Interviewer: The target is a DUF4406 domain-containing protein: MKIYLSGPISGIENYKENFAAAEREAREKLSDWEPEIFNPANIILPKDATHEDYMKICMQKLADCDTIYMLNGWQESRGACREYGYALGRQMAIFHQPKPEKDKTFAERVMDKLKRIYEEDSK

The starting nanobody, numbered sequentially along its chain: QVQLVESGGGSVQAGGSLRLSCAASGTTSDIYSMGWFRQAPGKEREGVAALHVDFGQTYYADSVKGRFTVSLDNAKNTVYLQMNSLKPEDTALYYCAAGNFYGPGMLVAGFYDYWGQGTQVTVSA

Predicted structure:
């Protein structure tokens, strides 16, 4: 299994941390398939490299992968949207990063807290 | 967080039919795949049938093709498994599953994130 991580980079201050977290998540989830993960946030290019040079390397690596892992916020990234369209066209396996717990409703958060309290009291 | 509740299991004679239902609740907007898996005593859990929630493409194990039909009611967030021409070898605990993925591997249990508790199907000779 060869996994390409896809998500927002441009204009994101902590993008390397986001990609590192996604890499750990994908490796843990899919460990039974011994995944080889390509993390585009870790590419090292010469100082004279252009954005087009970066995109060419990413597309070559994407073409070598059988699986794409979409980070949260990918819909706001032109590069990630392009990679998603490529993955659809090639019928790659497409995984989506789980949404953060902060997207839970108030009722869901209250129920989760009550369940934890009950479990602790049962010990 | 997604909760899955199966229903419709039971006992039937060979050649009979059953319809399983799986109702999904919670944050279902993130579900891209839903499927049915089964586990007989002493055997590994195996994929039976699955579908893509948005595109509607269906996937079947060879052992059930032509006999089982998976379908989705988007208005109710419910996936169904229509099981016809049942055989004793279809006897198993049937699980509903949902995941944040689609494409190759729709019948691979390890790709699914959310699981129901299962419903028993027993087919008598």
């Amino acid at each position: 299994m060869k996994i390409y991580l896809s998500g927002p980079i441009s204009g994101i201050e902590n993008y390397k941390e986001n990609f590192a977290a996604a890499e750990r998540e994908a490796r843990e989830k899919l460990s039974d398939w011994e995944p080889e993960i390509f993390n585009p946030a870790n590419i090292i290019l010469p100082k004279d490299a252009t954005h087009e040079d970066y995109m060419k390397i990413c597309m070559q690596k994407l073409a070598d992968c059988d699986t794409i892992y979409m980070l949260n916020g990918w819909q706001e990234s032109r590069g990630a949207c392009r990679e998603y369209g490529y993955a659809l066209g090639r019928q790659m396996a497409i995984f989506h990063q789980p949404k953060p717990e902060k997207d839970k409703t108030f009722a869901e958060r209250v129920m989760d807290k009550l369940k934890r309290i009950y479990e602790e009291d049962s010990k | 967080q997604v909760q899955l509740v199966e229903s419709g299991g039971g006992s039937v004679q060979a050649g009979g039919s059953l319809r399983l239902s799986c109702a999904a609740s919670g944050t279902t907007s993130d579900i891209y795949s839903m499927g049915w898996f089964r586990q007989a005593p002493g055997k590994e859990r195996e994929g039976v049938a699955a579908l893509h929630v948005d595109f509607g493409q269906t996937y079947y194990a060879d052992s059930v093709k032509g006999r089982f039909t998976v379908s989705l009611d988007n208005a109710k967030n419910t996936v169904y498994l229509q099981m016809n021409s049942l055989k004793p070898e279809d006897t198993a605990l049937y699980y509903c599953a949902a995941g944040n993925f689609y494409g190759p591997g729709m019948l691979v249990a390890g790709f699914y994130d959310y699981w129901g508790q299962g419903t028993q199907v027993t087919v008598s000779a």

Designer: All structures and effects on binding here come from computation rather than measurement.

Interviewer: The first candidate makes the replacements Y102F and V108P in the binder's CDR3. What do the old residues touch?

Designer: Y102 rests against target L88 and shares a backbone hydrogen bond with target I94, while V108 contacts target W33. The candidate ranks far lower than the starting design, with no reliable binding geometry. Proline may distort the loop, or the tyrosine hydroxyl may matter; the pair cannot separate these.

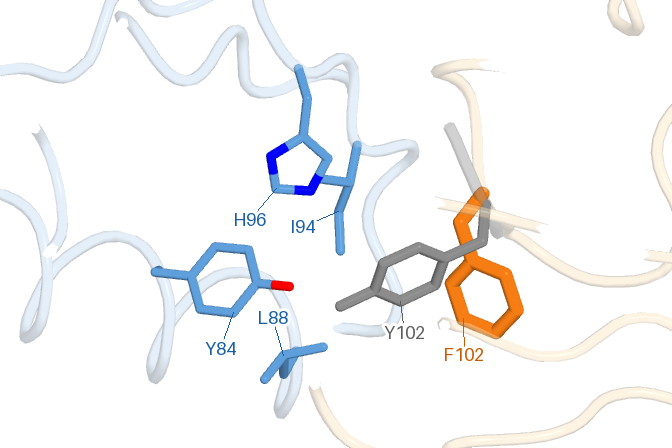
Y102F near target Y84, L88, I94 and H96, with the old side chain gray, the new one orange and target residues blue. Dashes in these pictures mark polar contacts in a single prediction; some don't hold up in repeat predictions, and the text doesn't count them.

Interviewer: What about D30N in CDR1, with F111L and D113W in CDR3?

Designer: D30 grazes target K99. F111 contacts target M1, L30, W33 and F95, and its backbone hydrogen-bonds to target K29, which also forms a salt bridge with D113. This candidate ranks higher and becomes the incumbent, the design to beat.

The pose shifts. N30 meets target P98 and hydrogen-bonds to the K99 backbone, L111 keeps W33 and F95, and W113 lies across K29, Y69, F95 and P98. Binder T27 also reaches target E101. Covering that largely nonpolar patch with an indole may outweigh the lost salt bridge, though no replacement can take sole credit.

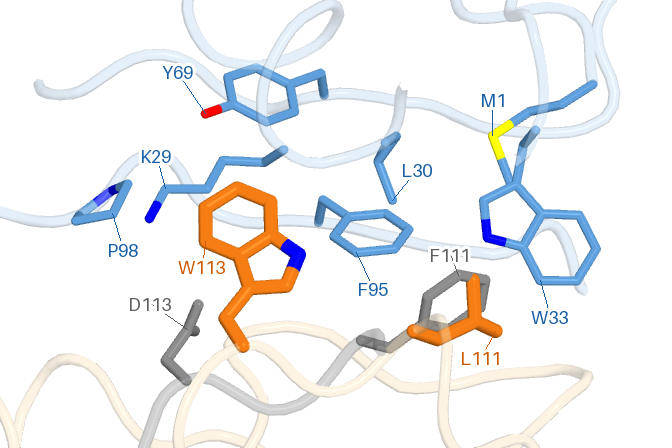
F111L and D113W among target M1, K29, L30, W33, Y69, F95 and P98.

Interviewer: How do Y102D, V108I and W113F fare on that background?

Designer: Here Y102 hydrogen-bonds to target Y84 and touches L88 and I94, keeping its backbone bond. V108 sits against target W33, and W113 covers its new patch. The ranking falls far lower, and the binder cannot be placed with confidence. Putting a charge beside hydrophobic residues while shrinking the tryptophan could both be costly.

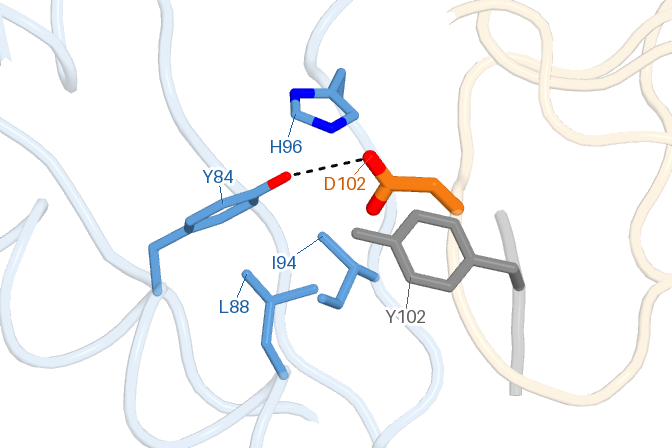
Y102D beside target Y84, L88, I94 and H96.

Interviewer: And G110S alone, in CDR3?

Designer: The glycine only brushes target W33. With serine the design ranks higher, so it is carried forward. S110 hydrogen-bonds to W33, suggesting that a small polar side chain uses an opportunity glycine leaves open.

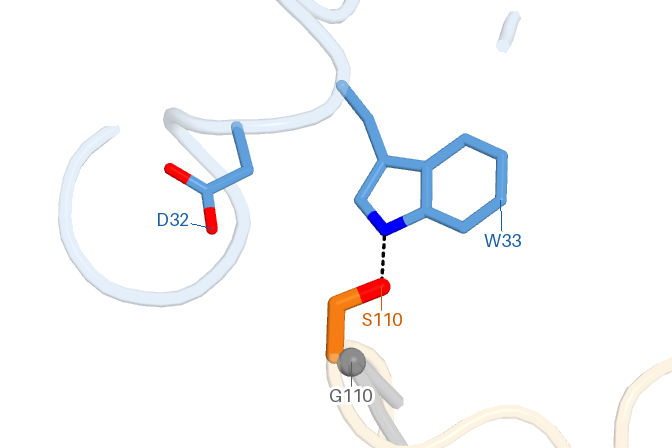
G110S near target D32 and W33.

Interviewer: What happens with Y32L in CDR1?

Designer: Y32 leans on target H96. Leucine ranks far lower and yields no trustworthy pose. A flat aromatic ring probably suits the histidine better than a branched side chain does.

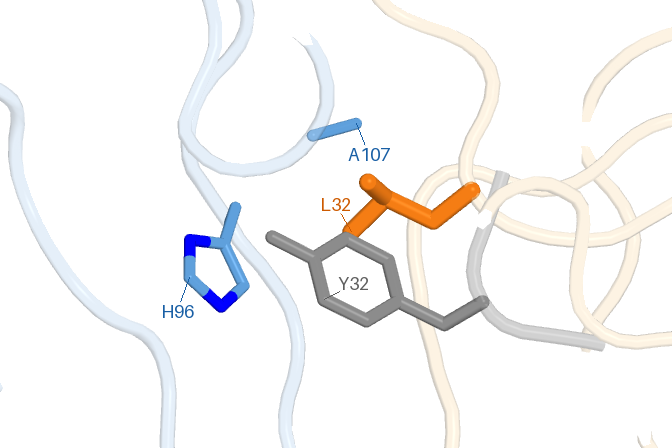
Y32L with target H96 and A107.

Interviewer: Next come Y102N and V108A.

Designer: In the incumbent, Y102 makes its backbone bond with target I94, and V108 touches target W33. This pair ranks far lower, and its placement is uncertain. Asparagine could in principle keep a backbone bond, so the loss may lie in the smaller side chains at either site.

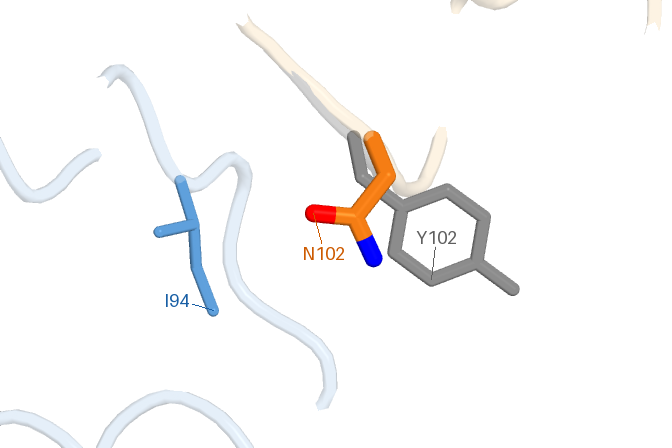
Y102N overlaid on the earlier design's pose, beside target I94.

Interviewer: What of S29Q in CDR1 and D54E in CDR2?

Designer: Neither original residue has a consistent contact with the target. Together the replacements rank higher, and both join the incumbent. Q29 just skims target P100, and E54 still has no stable partner, so the contacts do not explain the gain.

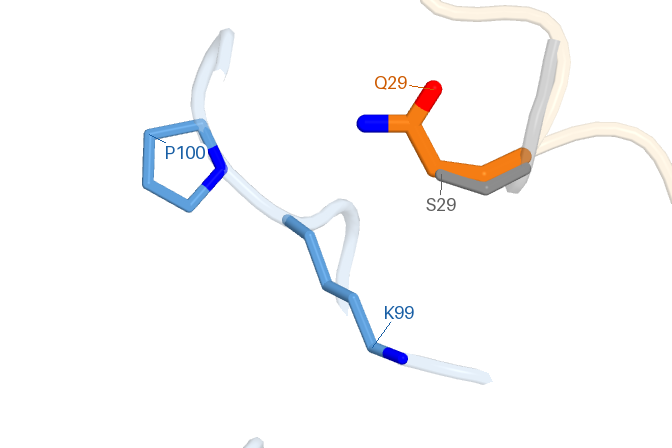
S29Q near target K99 and P100.

Interviewer: How does F101W in CDR3 compare?

Designer: F101 sits against target F95. The tryptophan version ranks far lower, although it still touches F95. Its larger ring system may fit awkwardly, but the contacts show no clear cause.

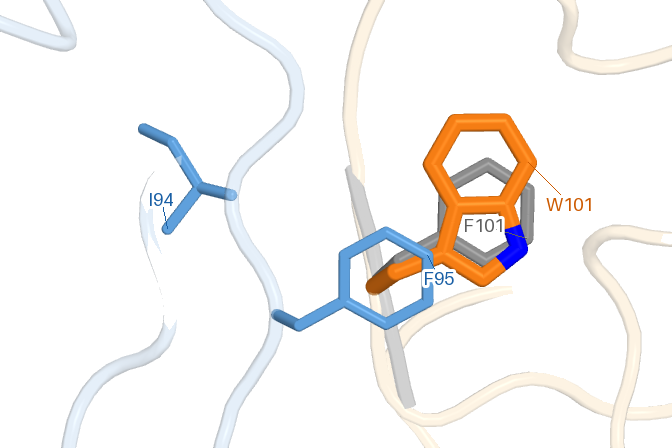
F101W next to target I94 and F95.

Interviewer: And Q57R in CDR2?

Designer: Q57 has no regular partner on the target. The ranking is about level, and the incumbent stays. Arginine finds no partner either, which probably explains why the added charge matters so little.

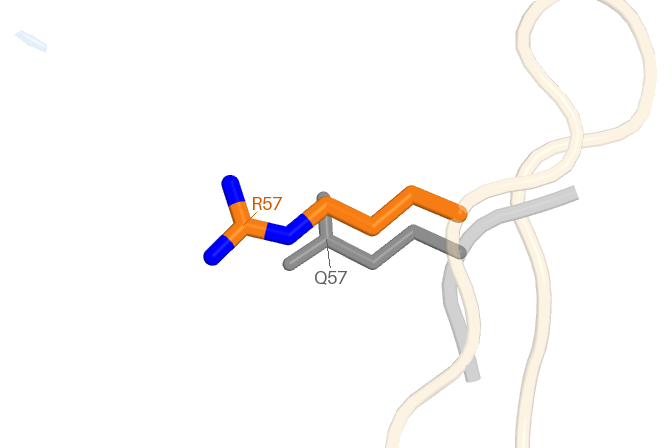
Q57R, with no target residue close enough to be drawn.

Interviewer: What does Y32D do?

Designer: It replaces the ring resting on target H96, and it ranks far lower. D32 does hydrogen-bond to H96, but that apparently cannot make up for the lost aromatic surface.

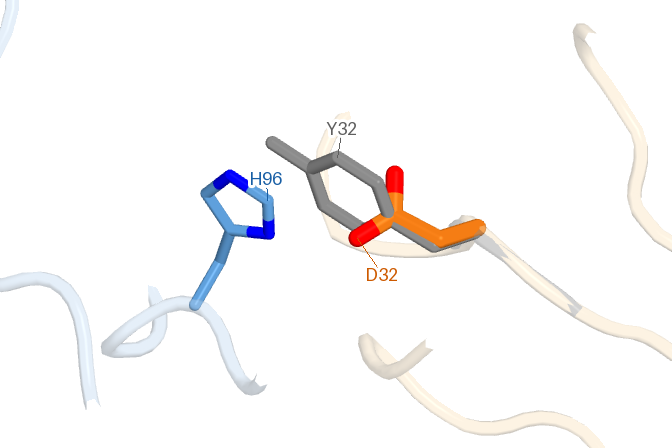
Y32D beside target H96, with the old binder overlaid on the new pose.

Interviewer: Suppose N30F, Y32S and W113D come together.

Designer: N30 touches target P98 and bonds to the K99 backbone, Y32 meets target H96, and W113 now spans target E25, K29, Y69, F95 and P98. The combination ranks far lower, without a dependable docking arrangement. It removes a hydrogen-bonding amide and two aromatic side chains, any of which could contribute.

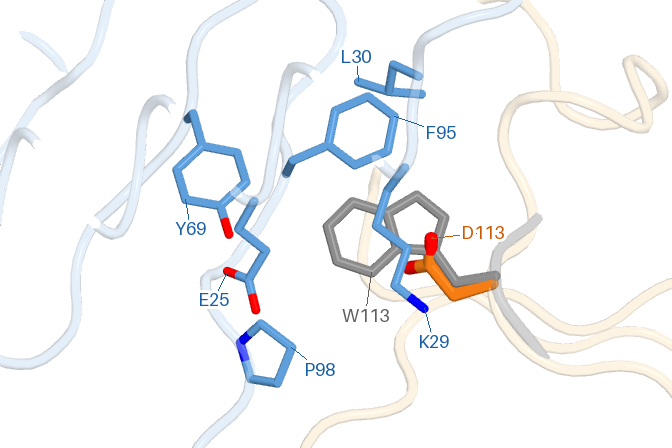
W113D overlaid on the earlier design's pose, among target E25, K29, L30, Y69, F95 and P98.

Interviewer: What about Y32L now that the binder carries Q29 and E54?

Designer: Y32 still lies against target H96. Leucine ranks lower, though less severely than before. This time L32 is modelled touching H96, so a nonpolar contact alone seems an incomplete substitute for the ring.

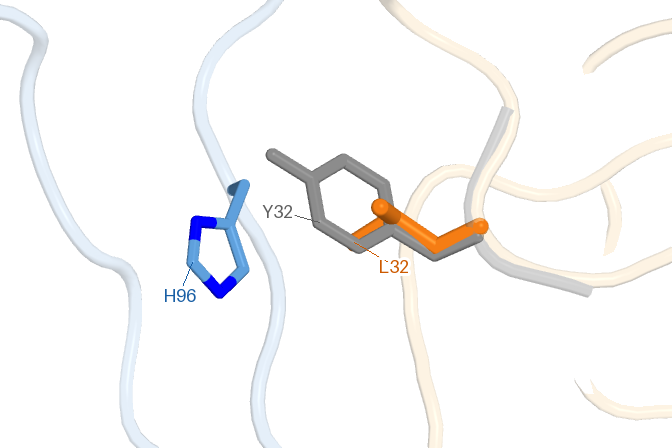
Y32L against target H96.

Interviewer: Another candidate combines N30D with N100S and L111I in CDR3.

Designer: N30 engages target P98 and K99. N100 pairs backbone to backbone with target H96 and also hydrogen-bonds to that backbone separately, while L111 contacts target W33 and F95. The result ranks far lower, and no convincing pose emerges. Aspartate lacks the amide's hydrogen donor, serine has less reach, and isoleucine branches nearer the backbone. Each is a possible cause.

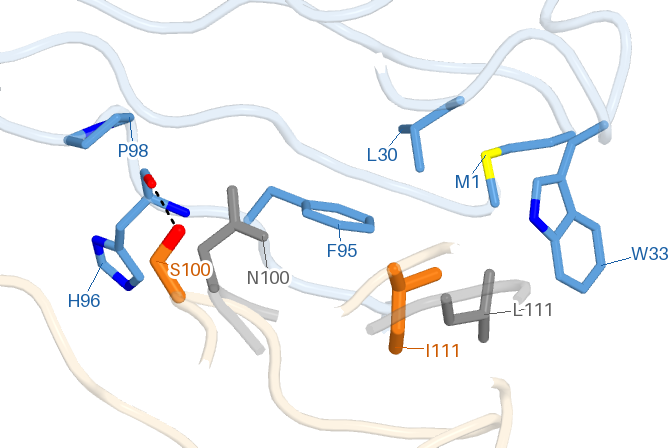
N100S and L111I with target M1, L30, W33, F95, H96 and P98.

Interviewer: How about T27H in CDR1, plus V108I and L111W?

Designer: T27 touches target E101, V108 meets target W33, and L111 contacts both W33 and F95. These larger residues rank far lower. Yet they keep those partners, W111 adds target M1 and A93, and binder Q29 reaches target K99. Crowding around W33 is conceivable, but the contacts themselves do not account for the drop.

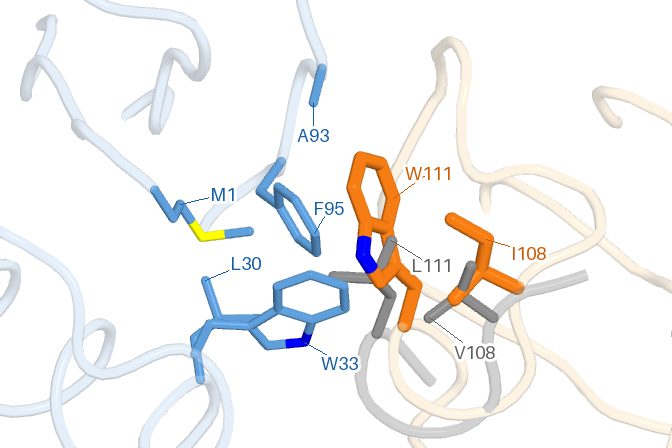
L111W and V108I among target M1, L30, W33, A93 and F95.

Interviewer: And Y32S paired with Y114D in CDR3?

Designer: Y32 has its contact with target H96, while Y114 only grazes target P98. The candidate ranks far lower, with the binder's position left in doubt. That fits the other losses of Y32, although Y114D may add to the cost.

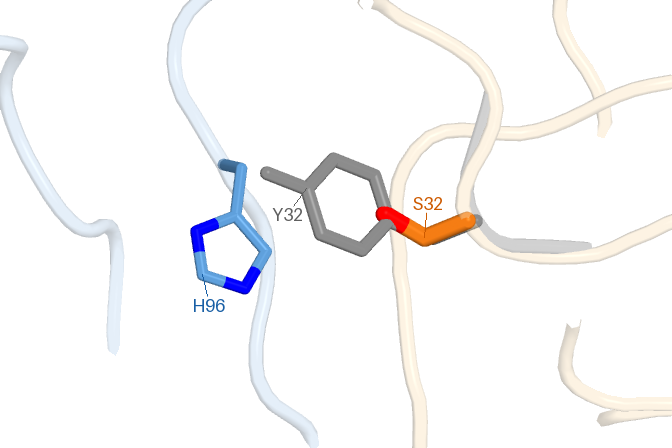
Y32S beside target H96.

Interviewer: What comes of P104Y and V108T in CDR3?

Designer: P104 rests on target A93, and V108 on target W33. The pair ranks higher and becomes the incumbent. Y104 keeps A93 and gains a backbone hydrogen bond with target M92, while T108 keeps W33. Binder Y102 now also touches and hydrogen-bonds to target H96.

Proline has no backbone NH and restricts the chain, so replacing it may let CDR3 pair further along the target's strand. Threonine roughly preserves valine's shape. Their separate contributions remain unknown.

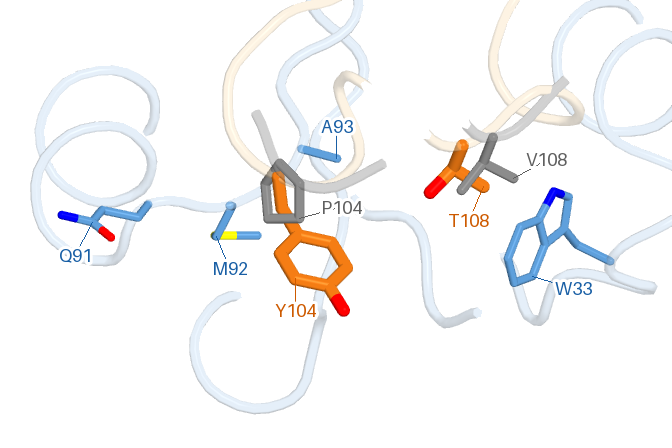
P104Y and V108T with target W33, Q91, M92 and A93.

Interviewer: Which design is best overall?

Designer: That one, carrying S29Q, D30N, D54E, P104Y, V108T, G110S, F111L and D113W. It ranks far higher than the start, with a confidently predicted interface.

Its sequence is: QVQLVESGGGSVQAGGSLRLSCAASGTTQNIYSMGWFRQAPGKEREGVAALHVEFGQTYYADSVKGRFTVSLDNAKNTVYLQMNSLKPEDTALYYCAAGNFYGYGMLTASLYWYWGQGTQVTVSA

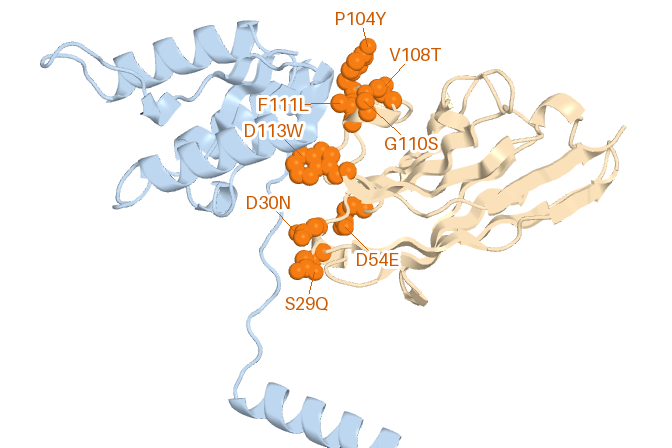
The whole final complex, with the target pale blue, the binder pale orange and side chains that differ from the start as orange spheres.

Interviewer: What does this target want from a binder?

Designer: The predictions favor a CDR3 that runs along the target's strand and the loop residue just before it, with binder N100, Y102 and Y104 making backbone bonds to target H96, I94 and M92. They favor aromatic side chains beside that strand: Y32 against target H96, F101 against target F95, and Y102 with hydrogen bonds to target Y84 and H96.

Around target W33, the preferred binder has modestly sized residues: threonine at 108, a hydrogen-bonding serine at 110 and leucine at 111. A broad tryptophan at 113 covers the target patch around K29, Y69, F95 and P98, while binder N30 supplies an amide to the target's K99 backbone.

The clearest things to avoid are leucine or aspartate at binder position 32 and tryptophan at 101, since each ranks lower on its own. Replacing Y102, shrinking W113 and putting tryptophan at 111 also look unfavorable, but that evidence comes only from combined replacements.